# Editing a nanobody against a YdhG-like domain-containing protein

The nanobody covered a patch of β-strands and neighbouring loops on a YdhG-like domain-containing protein, a surface bearing several tyrosines, a methionine and a loop with two lysines. All structures and binding outcomes here were computational estimates, and none was measured.

Target sequence: MTVVDDYISEFPEQTQSIMQQMRTIIHQEAPGVKEKISYGMPTFFTNGNLVHFAGYKKHIGFYPAPSAISQFEDQLKEYKYAKGSVQFPLNQPIPYDLIRKMVQFRVKESDL

Starting nanobody: EVQLVESGGGLVQAGGSLRLSCVASGITIEDRLMAWYRQPPGNERDWVATIVDGGTFYADSVKGRFTVSRDNAKNTLYLQMNSLEPEDTATYYCWDMDDRIWGQGTLVTVSS

Predicted complex (target, then binder):
Amino acid sequence: MTVVDDYISEFPEQTQSIMQQMRTIIHQEAPGVKEKISYGMPTFFTNGNLVHFAGYKKHIGFYPAPSAISQFEDQLKEYKYAKGSVQFPLNQPIPYDLIRKMVQFRVKESDL
Amino acid sequence: EVQLVESGGGLVQAGGSLRLSCVASGITIEDRLMAWYRQPPGNERDWVATIVDGGTFYADSVKGRFTVSRDNAKNTLYLQMNSLEPEDTATYYCWDMDDRIWGQGTLVTVSS
């Protein structure tokens, strides 16, 4: 059991499933990425932090850095987002293809 | 230029309380991930608390004693520290994830 496993285990079953799928996407797009807890949330890193996510009562928070938010802003207009974060409501389909593209962008930007 | 300036540190007896402030300039802290860290003498910086839009998170060692908050009108992050223990002695730093900026720190000394 990793620290990220422990984090995910504290959530309702639906939220756990979503987080495990996001985790899988991150590992697929960033081979060799490592996991830790930073800021109280799952963090995926190489030489520096790549992306984070966190579970909340009604949404998932995704933190792909300001550059990824800026790059994909047109596709984020339907979500609540800020300079370095976006919220995906749990009562709507999670946009896994968009998440994948944002992770891919961060990998290229981080020389992974 | 982004700056974070901590204040409110000082000497306090065990069991006492302090409120730390972190005034931000060059950014608006609303909706950002902001965090408090602390560096005990001779040790690495340890995560203390995080505030995001939608939640707060705390290290186990401070849960129930510390509260992170922000006043968006004053562009200021706070850390309310209650039931202080000598082990809470450290330099406390605020952190902004999006711009990766640390403050200069404020020293808290808890005497027995």
């Amino acid at each position: 059991m990793t620290v990220v496993d422990d984090y995910i285990s504290e959530f309702p079953e639906q939220t756990q499933s979503i987080m495990q799928q996001m985790r899988t996407i991150i590992h697929q797009e960033a081979p060799g990425v490592k996991e830790k807890i930073s800021y109280g949330m799952p963090t995926f890193f190489t030489n520096g932090n790549l992306v984070h996510f966190a579970g909340y009562k009604k949404h998932i928070g995704f933190y792909p850095a300001p550059s990824a938010i800026s790059q994909f802003e047109d596709q984020l207009k339907e979500y609540k987002y800020a300079k370095g974060s976006v919220q995906f409501p749990l009562n709507q389909p999670i946009p896994y293809d968009l998440i994948r593209k944002m992770v891919q962008f961060r990998v290229k930007e981080s020389d992974l | 230029e982004v700056q974070l300036v901590e204040s409110g540190g000082g000497l306090v007896q065990a069991g006492g309380s302090l409120r730390l402030s972190c005034v931000a300039s060059g950014i608006t802290i609303e909706d950002r991930l902001m965090a408090w860290y602390r560096q005990p003498p001779g040790n690495e910086r340890d995560w203390v608390a995080t505030i995001v839009d939608g939640g707060t998170f705390y290290a186990d060692s401070v849960k129930g004693r510390f509260t992170v908050s922000r006043d968006n009108a004053k562009n200021t992050l706070y850390l309310q520290m209650n039931s202080l223990e000598p082990e809470d002695t450290a330099t406390y730093y605020c952190w902004d994830m999006d711009d990766r900026i640390w403050g200069q720190g404020t020293l808290v000394t808890v005497s027995s």

Numbering runs sequentially along each chain, not by an antibody scheme. At the start, binder L33, Y37, W47, T50, W95 and M97 surrounded Y39 on a target loop. Binder V52 and F57 lay against target Y56, while binder D53 and D99 formed salt bridges with target K80 and K83, respectively. Each trial edited the baseline, meaning the best design so far, and was compared with it.

## Trial 1: R32V and L33G

The CDR1 edits R32V and L33G ranked far worse. The model could not place this variant reliably, so its contacts were unknown. Binder L33 had rested on target Y39 and M41, and glycine may have left a cavity or loosened the loop, though the edits could not be separated.

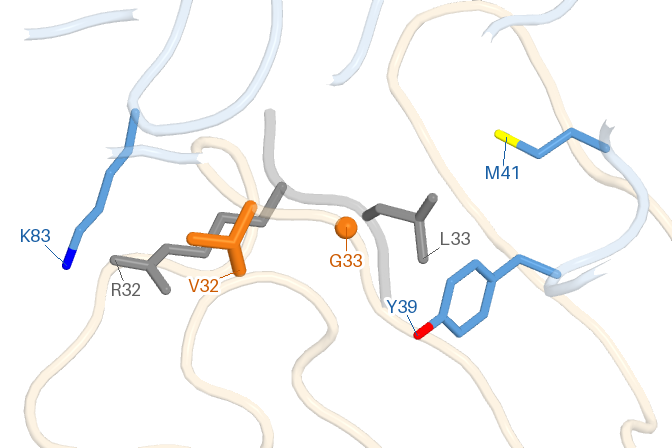
R32V and L33G are overlaid on the earlier pose near target Y39, M41 and K83, with old side chains gray, new ones orange and target residues blue. The close-ups each come from a single predicted structure, whose polar contacts are dashed; only those that persist from model to model count as bonds in the text.

## Trial 2: R32N

R32N alone had a positive predicted effect and entered the baseline. Arginine had held a positive charge near target K83, whereas neutral asparagine packed against that lysine, probably relieving repulsion. Binder L33 and V52 also traded their earlier contacts for target Y63.

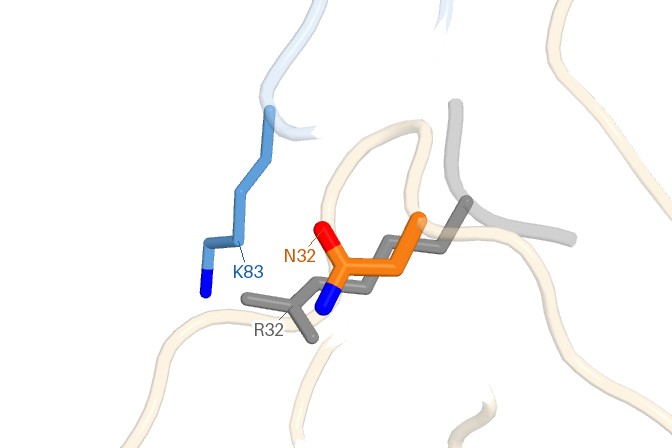
R32N is shown beside target K83.

## Trial 3: N32D and D99F

Combining N32D with D99F in CDR3 underperformed in silico. The salt bridge to target K83 passed from binder position 99 to 32, while F99 packed against the lysine. The new bridge may have been a poor substitute, but either edit could have been responsible.

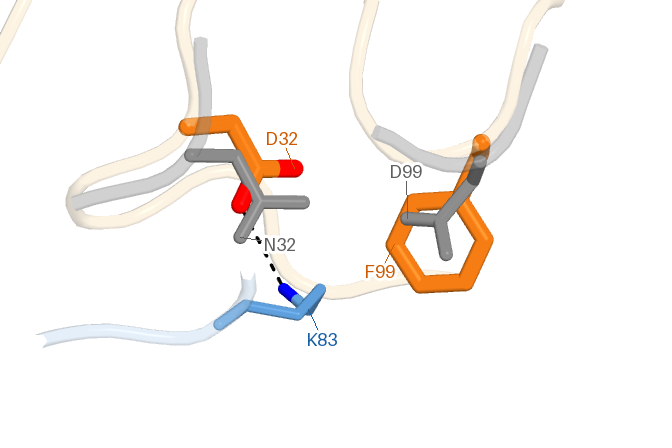
N32D and D99F are shown with target K83.

## Trial 4: D31L and M97Y

With D31L in CDR1 and M97Y in CDR3, the design ranked better, and both edits were kept. D31 had only grazed the target, whereas leucine lay against target K80 and A82. Y97 retained methionine's contacts with target Y39 and H52, reached Y63, A65 and G84, and hydrogen-bonded to the backbone of Y63 and A65. Both the added nonpolar surface and the hydroxyl-tipped ring could have contributed.

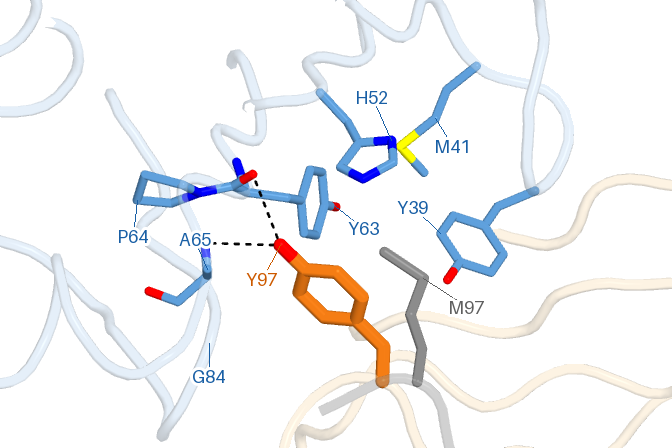
M97Y is shown among target Y39, H52, Y63, A65 and G84.

## Trial 5: G55D

G55D in CDR2 was predicted to be strongly deleterious. Glycine had skimmed target Y56, while aspartate packed on Y56 and K57 and hydrogen-bonded to the K57 backbone. However, binder L33 and W47 lost target Y39, and binder L31 lost target A82. Making room for a side chain may have disturbed more valuable packing elsewhere.

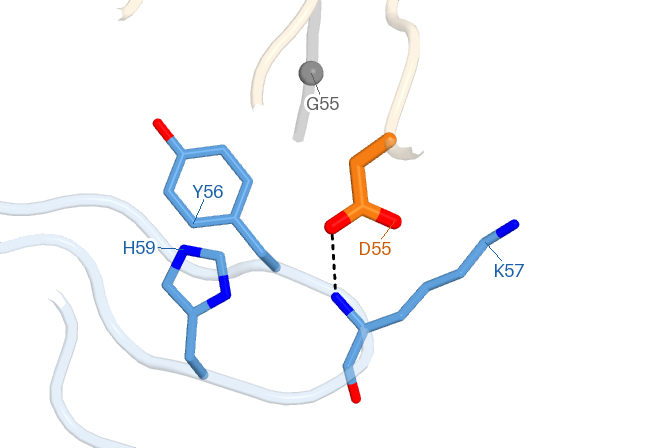
G55D is shown near target Y56, K57 and H59.

## Trial 6: Y97E

Y97E made the nanobody less likely to bind, by the model. Glutamate hydrogen-bonded to target Y39 and H52 and still packed on Y39, but gave up the ring's wider packing and backbone hydrogen bonds. Binder D98 also let go of target K83. A smaller, charged side chain apparently suited this partly aromatic site less well.

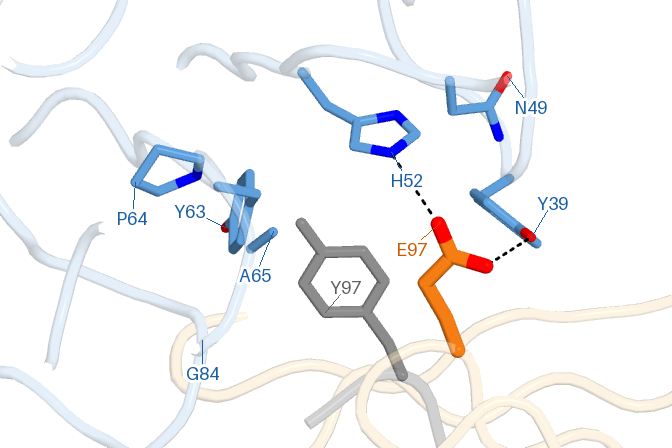
Y97E is shown with target Y39, H52, Y63 and A65.

## Trial 7: F57L

The CDR2 edit F57L had a large negative predicted effect. Both side chains touched target G40, but leucine met M41 where phenylalanine had met Y56. That modest exchange did not readily explain so large a drop.

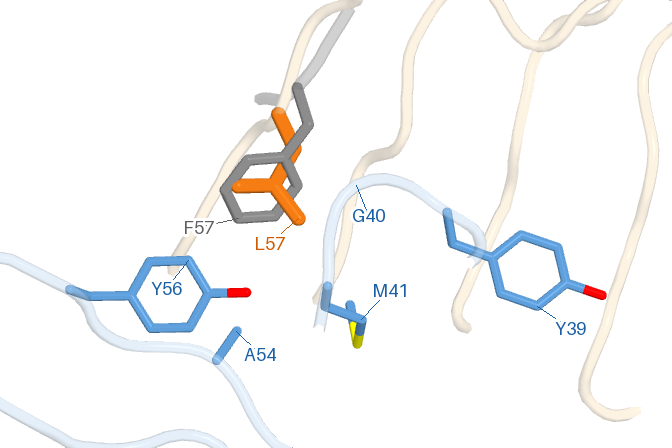
F57L is shown near target G40, M41 and Y56.

## Trial 8: L33F and F57I

Together, L33F and F57I outperformed the baseline in silico and were carried forward. F33 kept leucine's target partners, Y39, M41 and Y63, and its ring may have filled the space among them better. I57 touched only target G40. Elsewhere, binder A35 reached target Y39, binder Y97 hydrogen-bonded to target N49, and binder D53 exchanged its K80 salt bridge for a backbone hydrogen bond to target Q87. Neither edit was isolated, but packing on target Y56 appeared dispensable here.

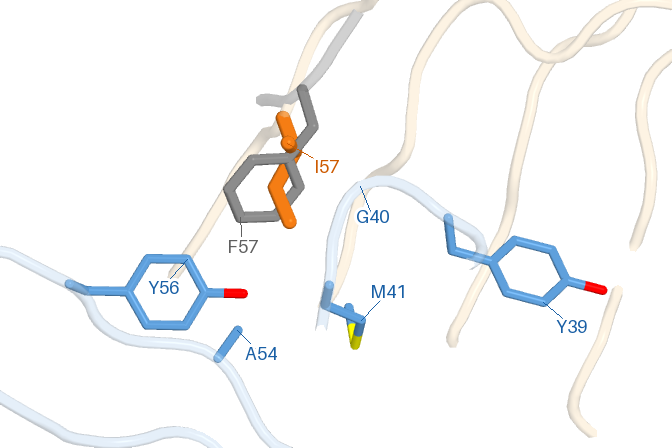
F57I is shown near target Y39, G40, M41 and Y56.

## Trial 9: T56D

T56D in CDR2 was predicted to be neutral, leaving the baseline unchanged. Threonine and aspartate each merely brushed target Y56, so the new charge probably had little to act on.

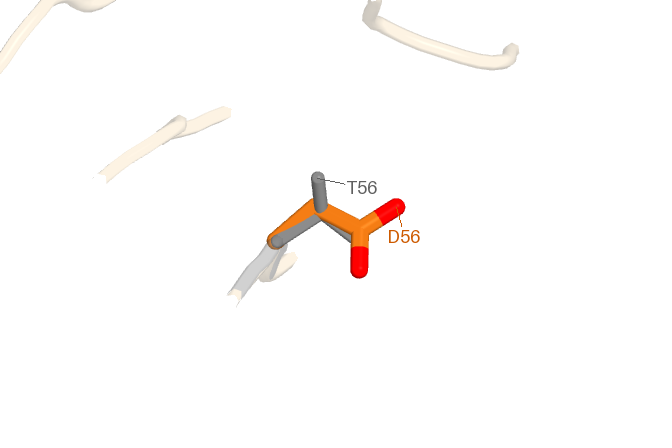
T56D is shown with no target residue close enough to draw.

## Trial 10: W95L

W95L in CDR3 ranked about the same and was not adopted. Leucine preserved the packing on target Y39 but lost tryptophan's hydrogen bond to it, suggesting that nonpolar contact sufficed here.

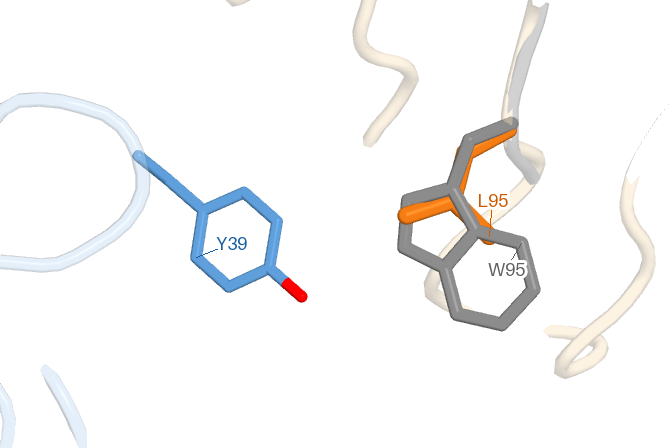
W95L is shown beside target Y39.

## Trial 11: D53Y and G54N

The CDR2 pair D53Y and G54N made little predicted difference, so the baseline stood. Tyrosine replaced aspartate's hydrogen bonds to target Q87 with packing along K80, Y81, A82 and Q87. Binder N54 supplied a hydrogen bond to Q87, which glycine had scarcely reached. Gains and losses may have cancelled.

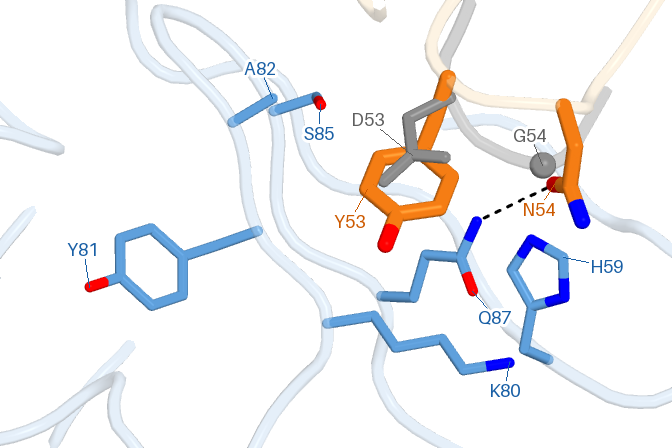
D53Y and G54N are shown with target K80, Y81, A82 and Q87.

## Trial 12: I57Y and D99F

The predicted effect of I57Y with D99F was negative. Y57 added packing on target M41 and Y56 and a hydrogen bond to Y56, while F99 replaced the salt bridge to target K83 with packing. Both trials containing D99F had now ranked worse, which implicated the lost charge without isolating it.

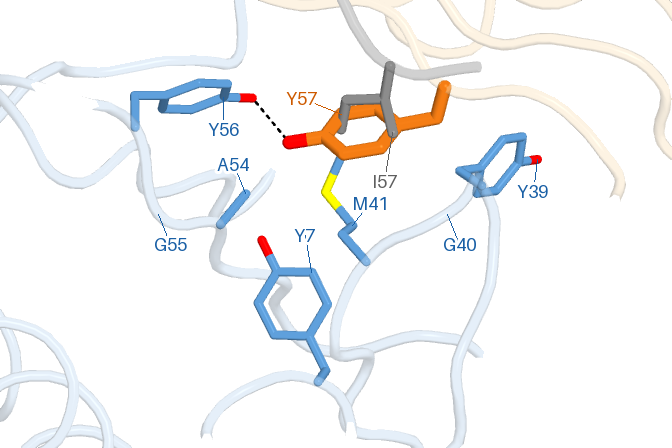
I57Y is shown among target G40, M41 and Y56.

## Trial 13: N32S and F33H

N32S and F33H left the design much less likely to bind, by the model, and no dependable pose emerged. Binder N32 had been only marginally in contact with target K83, whereas F33 had sat among target Y39, M41 and Y63. The more polar histidine was therefore the likelier cause, although no new contacts were available to check this.

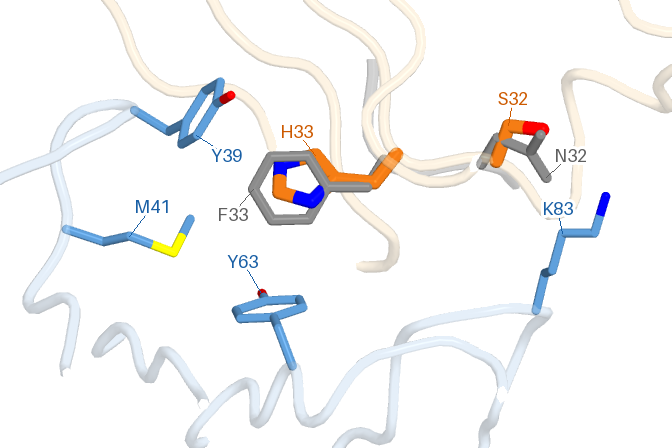
N32S and F33H are overlaid on the earlier pose with target Y39, M41, Y63 and K83.

## Trial 14: F33K and T50W

Pairing F33K with T50W in CDR2 underperformed badly in silico. Lysine kept target M41 and Y63 but lost Y39, while tryptophan retained threonine's packing and hydrogen bond to the Y39 backbone. The pose shifted, and binder A35 and Y37 also lost Y39. Charge at 33, bulk at 50, or both may have disrupted the pocket around that tyrosine.

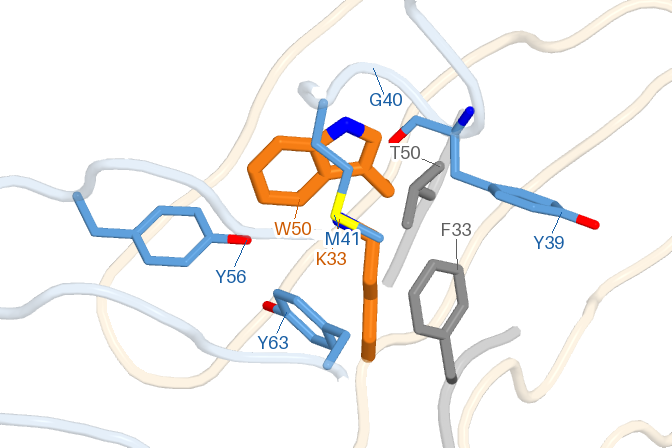
F33K and T50W are shown with target Y39, M41 and Y63.

## Trial 15: I57L and Y97W

I57L with Y97W ranked far worse. Leucine added a contact with target M41. Tryptophan packed on target Y39, H52 and A65 but lacked tyrosine's hydrogen bonds to N49 and H52. Those bonds may have mattered, yet leucine at binder position 57 had already fared poorly alone.

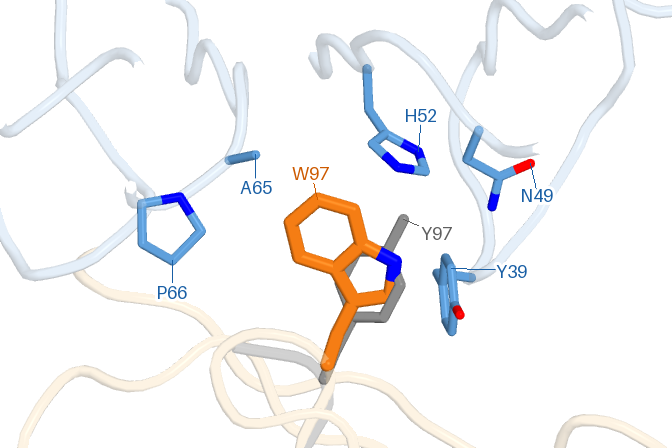
Y97W is shown among target Y39, N49, H52 and A65.

## Trial 16: T50K and G54Y

The CDR2 edits T50K and G54Y were predicted to be highly deleterious, and the model found no convincing placement. Binder T50 had packed on target Y39 and hydrogen-bonded to its backbone, while G54 had lightly touched target Y56, H59 and Q87. A buried charge or a crowded loop was plausible, but neither could be confirmed.

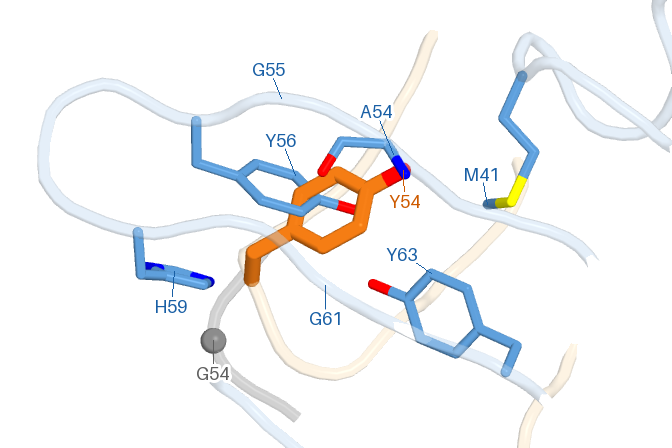
G54Y is overlaid on the earlier pose near target Y56, H59 and Y63.

## The final design

The best design came from trial 8 and carried D31L, R32N, L33F, F57I and M97Y. It ranked far better than the start, with a confidently predicted interface.

Final sequence: EVQLVESGGGLVQAGGSLRLSCVASGITIELNFMAWYRQPPGNERDWVATIVDGGTIYADSVKGRFTVSRDNAKNTLYLQMNSLEPEDTATYYCWDYDDRIWGQGTLVTVSS

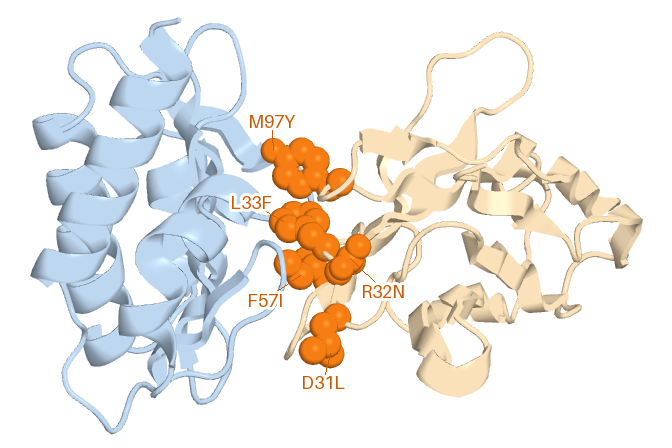
The final complex is shown with the target pale blue, the binder pale orange and side chains that differ from the start as orange spheres.

## What this target wants from a binder

The predictions favored a snug, uncharged pocket around target Y39, built from binder F33, A35, Y37, W47, T50, W95 and Y97. Position 33 suited a hydrophobic side chain that also reached target M41 and Y63, and 95 tolerated leucine. Position 97 did best with tyrosine, which combined ring packing with hydrogen bonds.

Around that core, the favored binder had leucine at 31 against target A82, neutral asparagine at 32, isoleucine at 57 against target G40, and aspartate at 99 paired with target K83. Binder positions 53, 54 and 56 allowed some variation.

The predictions argued against arginine at 32, aspartate at 55, leucine at 57 and glutamate at 97. On the weaker evidence of paired edits, they also disfavored glycine, histidine or lysine at 33, large side chains at 50 and phenylalanine at 99. Extra contacts at the rim were no guarantee of a better design, particularly when packing around target Y39 was lost.